A tyrosine sits on a strand of molybdenum cofactor biosynthesis protein B, at the heart of the site covered by an 85-residue minibinder. The binder pairs its own third strand with that strand and rests its third helix alongside. Nothing here is measured in a lab: both the structures and the effects of mutations are computed.

The target: MIKVGILTVSDKGARREREDQSGKVINEIVKKIKGETKYYRIIPDEKDIIQDELIKAVDELHLDLILTTGGTGLGERDVTPEATLSVIEKEVPGISEIIRSESFKKTSRAILSRAVAGVRKKCLIINLPGSPKGVRESLEIILDTIPHGIEILKGKATECAGQEKGN

The starting binder, our first working design: MTPEELLSKTKEKLEEYFSPEDLEDIEAWIEPSSEENPDEYIATIIFRGGDKYESYRKMHEFEDVIEELVKDEDQFILLFEFREN

Here is the predicted structure of the unmutated complex.
């Protein structure tokens, strides 16, 4: 089971509508990789608050995967990538690169995303687009790889166990 | 536990922790997470008050109380939200 955190970053407070469609799409999709949502917050586009939530999710709650949605564009208030970079220990650029590359096939606007992905301790943190459609498309591109990345972070040296099954 | 029971207990705990004035700035409701997951529920609690940092602090003072209510209940996802008033 993969312990998942969802952070929706939106100044409209989350108030414009009672429903967070992007966060709900994330919750639905992560079930395909046996993900269970253990932490779910809607927070404003404030760098300090985003940092605190990421640190809590990793350092206190020990989540395996944090998926953020929103705040990755060119707007003045779009600071999710900067907050993410401030708390990760290793960048995992291939994740964001493949999301942009595959999304570009559908829209040239994909190159304007400043989304990043990285690791803090044993947790994989990935920025996703703000829209429900963007979330679905982006997450589906990388979904099959996420479990393996998390196994590596947990220090699973099960290669020996796989060799034991090498019928 | 039913969604109705959780909402009732959540409101009781809110009344224990917050003044009547503060309660005017707090909303709570429960709904299914999606049509595809009708047996899973999202319990939403919204904190307003002053600015977003005050709402953030209110939420943190209360978060562990509600987490304890659902610690053995796999059907509930807690969604906390903070807003400026």

The first candidate changes binder glutamate 63 to arginine and phenylalanine 82 to histidine, producing far looser predicted binding than the working design. Glu63, on the third helix, forms salt bridges with target Arg41 and Lys56, which arginine would probably repel. Phe82, on the third strand, lies against target Ile43, Pro44 and Ile49. The variant cannot be placed reliably, so its contacts are unknown.

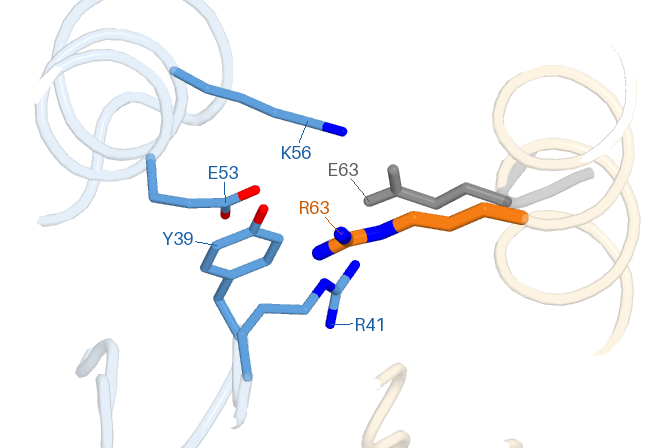
Glutamate 63 to arginine, overlaid on the earlier pose near target Arg41 and Lys56, with the old side chain gray, the new orange and target residues blue. In every panel, a dashed line is a polar contact in that particular model; a bond that most other predictions lack is treated as absent in the text.

Next come tryptophan 29 to aspartate and glutamate 40 to aspartate; modelled binding drops sharply. On the first strand, Asp29 loses tryptophan's contact with target Arg18. In a loop, Asp40 keeps the salt bridge to target Lys31 but loses the hydrogen bond to Asn27, perhaps because it is shorter.

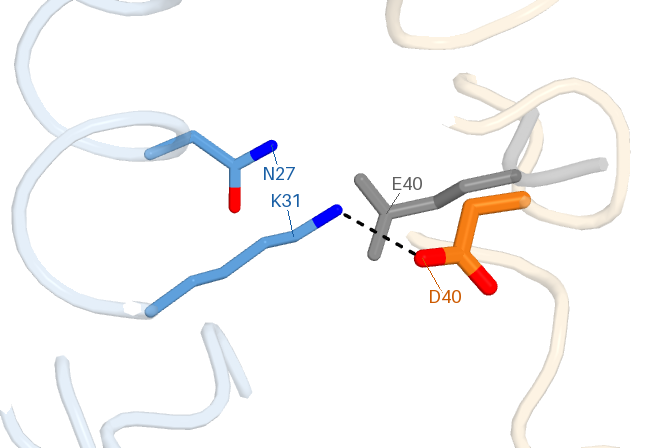
Glutamate 40 to aspartate, with target Asn27 and Lys31.

The variant with lysine 52 to valine, histidine 60 to threonine and phenylalanine 82 to arginine is expected to bind much more weakly. It has no dependable pose. The mutations remove side chains that pair with target Glu46 and hydrogen-bond to Lys56, and put a charge where Phe82 meets a nonpolar patch.

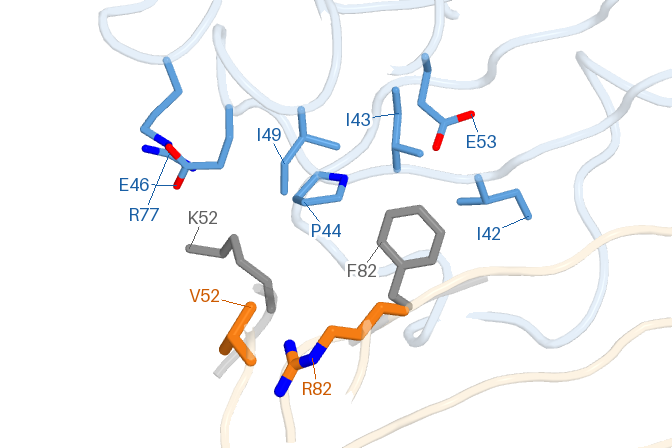
Lysine 52 to valine and phenylalanine 82 to arginine, overlaid on the earlier pose near target Pro44, Glu46 and Ile49.

For arginine 48 to phenylalanine with leucine 79 to alanine, the prediction is favorable. Loop residue Arg48 sits close to target Arg15, and phenylalanine replaces that likely repulsion with packing, as aromatic rings often do against arginine. On the third strand, Ala79 keeps leucine's contact with target Tyr40 but gives up Arg41 and Ile42, while binder Glu81 gains a salt bridge to target Lys12. Either mutation could be responsible, and both enter the working design.

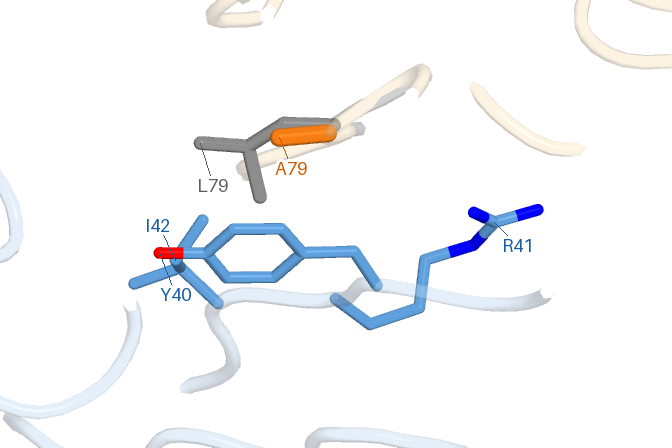
Leucine 79 to alanine, with target Tyr40, Arg41 and Ile42.

Changing tyrosine 56 to methionine and phenylalanine 82 to aspartate produces far looser predicted binding than this new working design. No trustworthy pose emerges. Helix residue Tyr56 packs against target Ile49 and Glu53 and hydrogen-bonds to the latter, a bond methionine cannot supply. Aspartate also seems ill suited to Phe82's greasy surroundings.

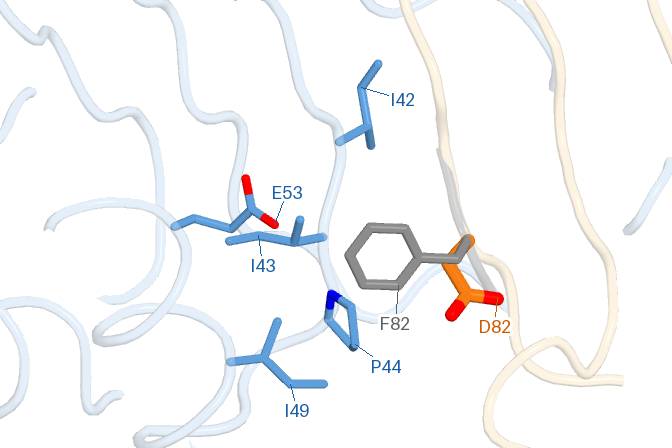
Phenylalanine 82 to aspartate, overlaid on the earlier pose near target Pro44 and Ile49.

With glutamate 63 to methionine and phenylalanine 82 to aspartate, computed binding falls steeply. Met63 touches target Arg41, but the salt bridges to Arg41 and Lys56 are gone. Asp82 keeps the backbone hydrogen bond to target Ile42 while losing the packing against Pro44 and Ile49. Strand pairing alone appears insufficient.

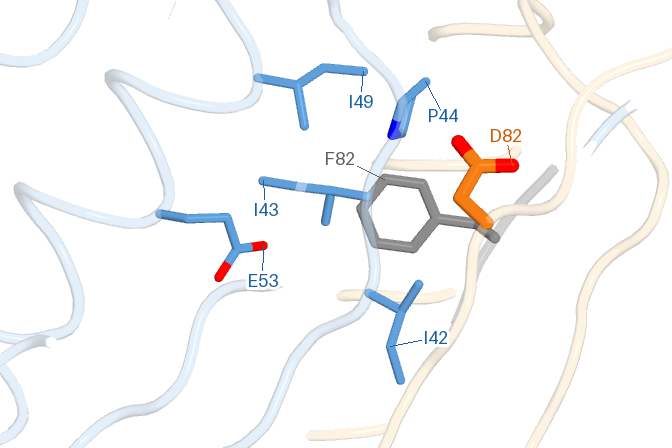
Phenylalanine 82 to aspartate, with target Ile42, Pro44 and Ile49.

The candidate carrying asparagine 37 to tyrosine and lysine 52 to isoleucine is expected to bind on par with the working design. Either loop residue at 37 rests against target Lys31. Ile52 trades a salt bridge with target Glu46 for contact with Pro44 and removes a positive charge near Arg77, effects that may cancel. The working design stays as it is.

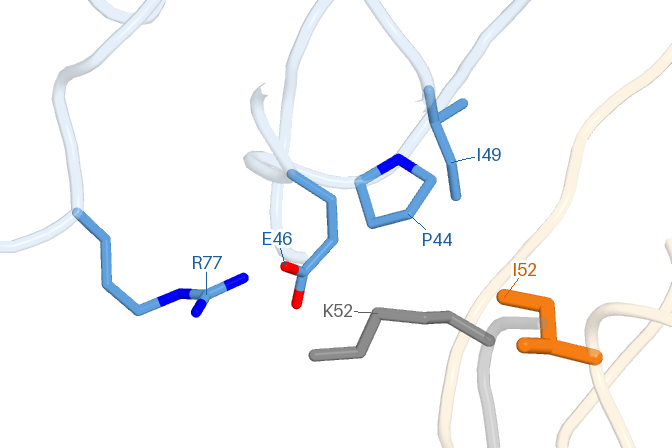
Lysine 52 to isoleucine, with target Pro44, Glu46 and Arg77.

Asparagine 37 to tyrosine, leucine 78 to isoleucine and phenylalanine 82 to aspartate are together predicted to be unfavorable. Tyr37 still meets target Lys31, and strand position 78 still only grazes Tyr40 and Arg41. Asp82 retains target Ile42 and Pro44 but loses Ile49, making it the likeliest cause.

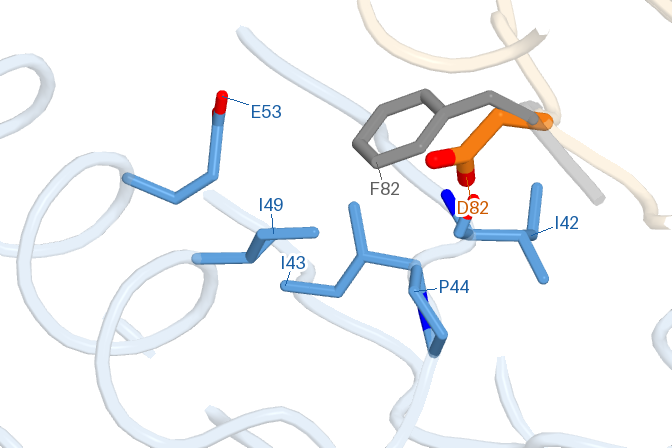
Phenylalanine 82 to aspartate, beside target Ile42, Pro44 and Ile49.

Mutating tyrosine 53 to arginine and asparagine 85 to aspartate produces looser modelled binding. On the third helix, Tyr53 hydrogen-bonds to target Asp48 and packs against it and Ile49, whereas arginine finds no lasting partner. The binder's last residue, 85, makes no stable contact in either form.

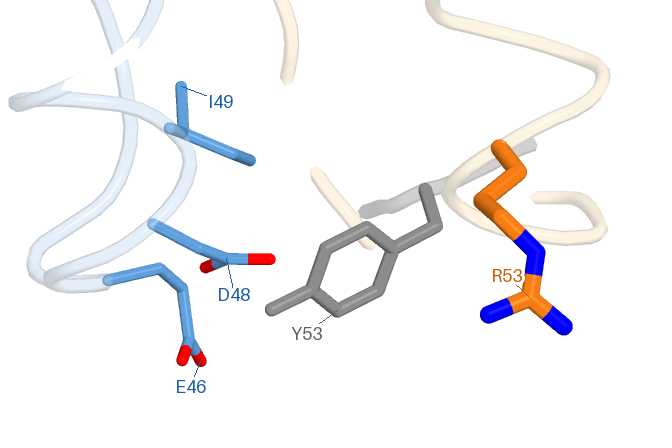
Tyrosine 53 to arginine, with target Asp48 and Ile49.

Next are isoleucine 46 to alanine, lysine 52 to isoleucine and methionine 59 to glutamine; predicted binding rises. Ile52 again swaps target Glu46 for Pro44. Position 46, on the second strand, stays off the interface, and helix position 59 only brushes it. Elsewhere, binder Pro32 and Arg83 gain hydrogen bonds to target Lys24 and Ser10, while Glu81 loses its bridge to target Lys12. Since Ile52 also appears in a neutral candidate, the contacts leave the cause unclear. All three mutations are carried forward.

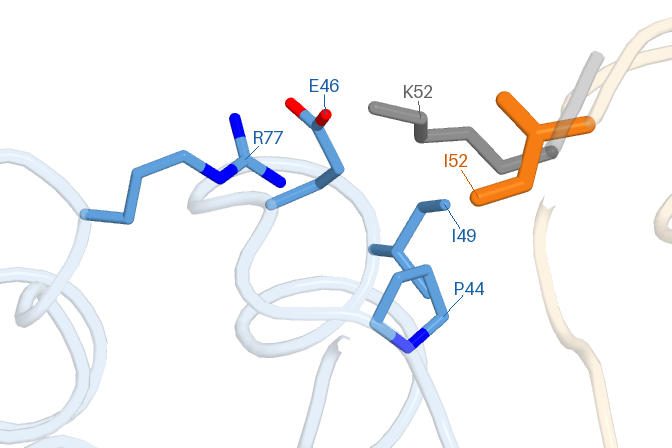
Lysine 52 to isoleucine, beside target Pro44, Glu46 and Arg77.

The variant with glycine 49 to threonine, leucine 78 to isoleucine and phenylalanine 82 to aspartate is expected to bind far more weakly than the updated working design. The binder shifts, and Asp82 loses the backbone bond to target Ile42. Binder Ile52 leaves target Pro44, and Tyr56 loses its hydrogen bond to target Glu53. Positions 49 and 78 make little or no contact, though they could affect the fold.

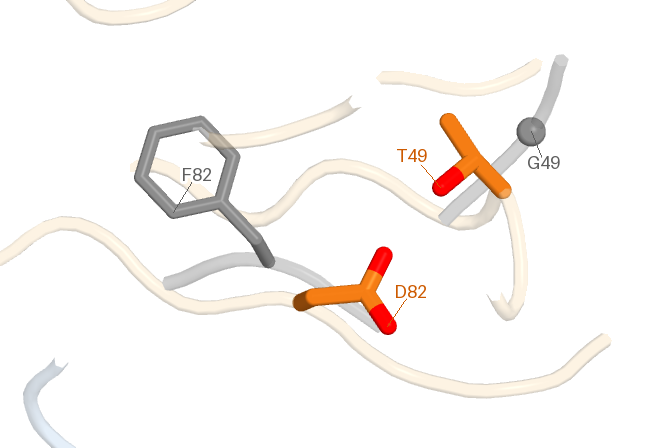
Phenylalanine 82 to aspartate and glycine 49 to threonine, with the old binder overlaid on the new pose.

For asparagine 37 to tyrosine, arginine 57 to lysine and glutamate 67 to phenylalanine, the prediction is unfavorable. Tyr37 keeps the contact with target Lys31, and helix positions 57 and 67 have no regular partner before or after. Binder His60 gains a hydrogen bond to target Lys56 as Arg83 loses its bond to target Ser10, which offers no clear explanation.

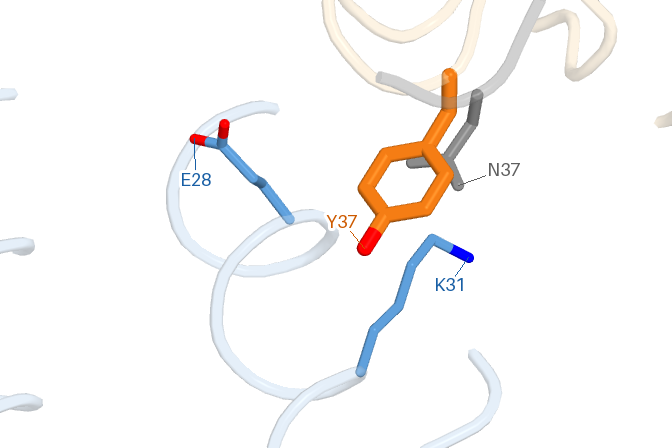
Asparagine 37 to tyrosine, with target Glu28 and Lys31.

Changing tyrosine 53 to lysine and leucine 78 to isoleucine produces looser computed binding. Tyr53 has no persistent contact in the current working design, and Lys53 adds a salt bridge to target Asp48. Position 78 remains marginal, while binder Arg83 again loses target Ser10. A new charge pair evidently does not guarantee a gain.

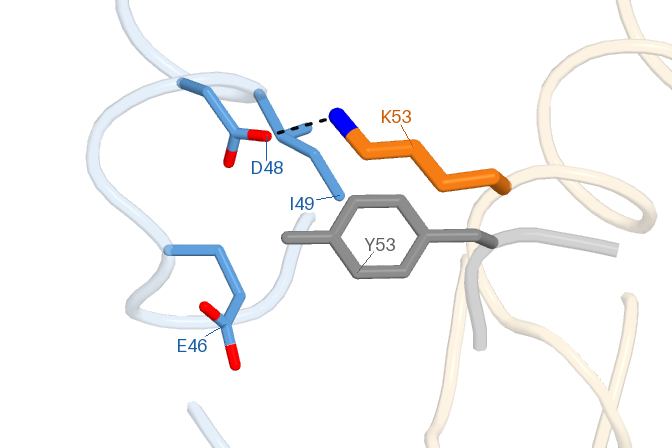
Tyrosine 53 to lysine, with target Glu46, Asp48 and Ile49.

With tryptophan 29 to glutamate, serine 33 to tyrosine and tyrosine 53 to lysine, modelled binding plunges. Loop residue Ser33 only skims target Lys24 and Asn27, and the other positions have no firm contact. A bulky tyrosine might crowd the loop, but without a reliable pose that is a guess.

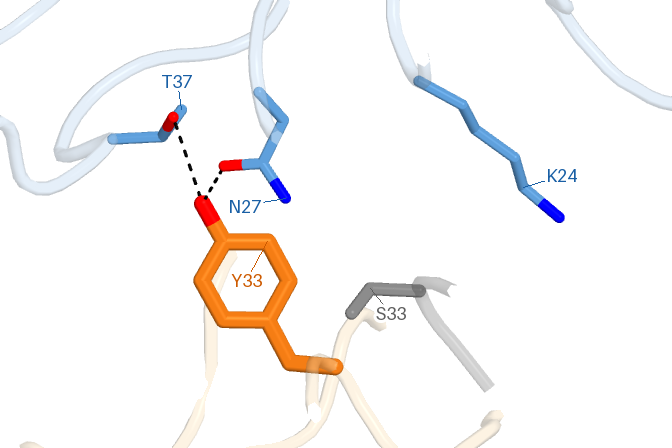
Serine 33 to tyrosine, overlaid on the earlier pose near target Lys24 and Asn27.

The candidate with isoleucine 52 to valine, glutamate 67 to methionine and alanine 79 to methionine is expected to show much weaker binding. The smaller Val52 loses target Pro44. Met67 reaches target Leu61, and Met79 touches Ile42 as well as Tyr40, but binder Asp25 and Pro32 lose their bonds to target Arg15 and Lys24. Extra bulk at 79 may alter how the binder sits, consistent with the earlier move from leucine to alanine.

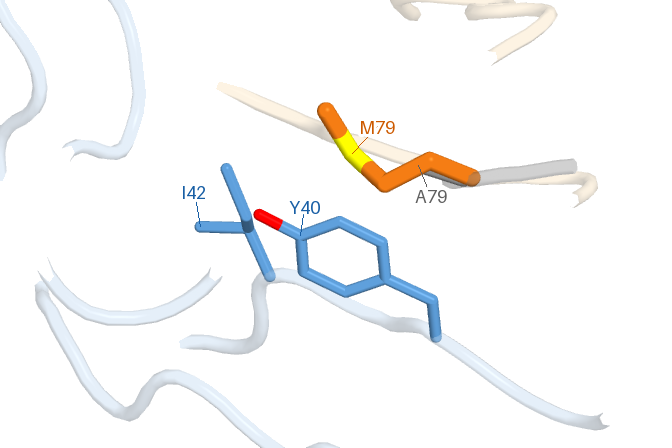
Alanine 79 to methionine, with target Tyr40 and Ile42.

Aspartate 25 to glutamate, glutamate 27 to aspartate and tyrosine 56 to glutamine are together predicted to be unfavorable. Positions 25 and 27, on the second helix and first strand, keep their charge yet lose their salt bridges to target Arg15, suggesting that reach matters. Gln56 loses tyrosine's hold on target Ile49 and Glu53.

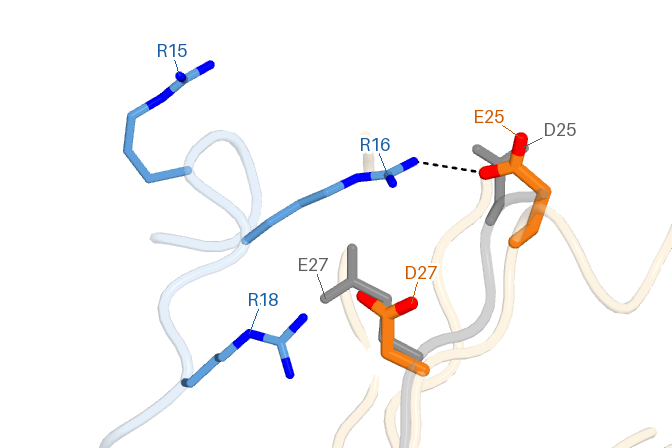
Glutamate 27 to aspartate and aspartate 25 to glutamate, with target Arg15, Arg16 and Arg18.

The best design overall combines isoleucine 46 to alanine, arginine 48 to phenylalanine, lysine 52 to isoleucine, methionine 59 to glutamine and leucine 79 to alanine. It is predicted to bind far better than the start, with a confidently modelled interface.

Its sequence: MTPEELLSKTKEKLEEYFSPEDLEDIEAWIEPSSEENPDEYIATIAFFGGDIYESYRKQHEFEDVIEELVKDEDQFILAFEFREN

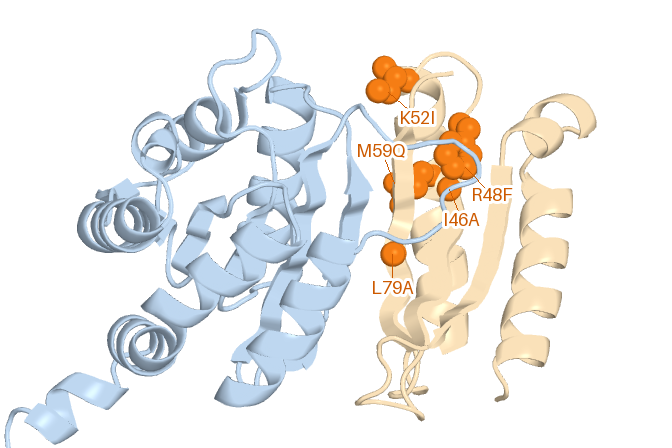
The final complex, with the target pale blue, the binder pale orange and side chains that differ from the start as orange spheres.

What does this target want? Because the mutations come in groups, individual preferences are inferences. The predictions favor a binder strand whose Phe80 and Phe82 make backbone bonds along target Tyr40 to Ile42, with binder Ile42, Ile77 and a small Ala79 against the tyrosine. On the helix, they favor isoleucine at 52 against target Pro44, tyrosine at 56 for target Ile49 and Glu53, and glutamate at 63 between target Arg41 and Lys56. Target Arg15 suits an aromatic at binder position 48 together with Asp25 and Glu27, while binder Glu40 serves target Asn27 and Lys31.

The predictions argue against a positive charge at binder position 48, bulk at 79, basic residues at 53 and changes in the length of acids that already have partners. The most consistent warning concerns Phe82: every candidate that replaces it with a polar or charged residue is predicted to bind more weakly.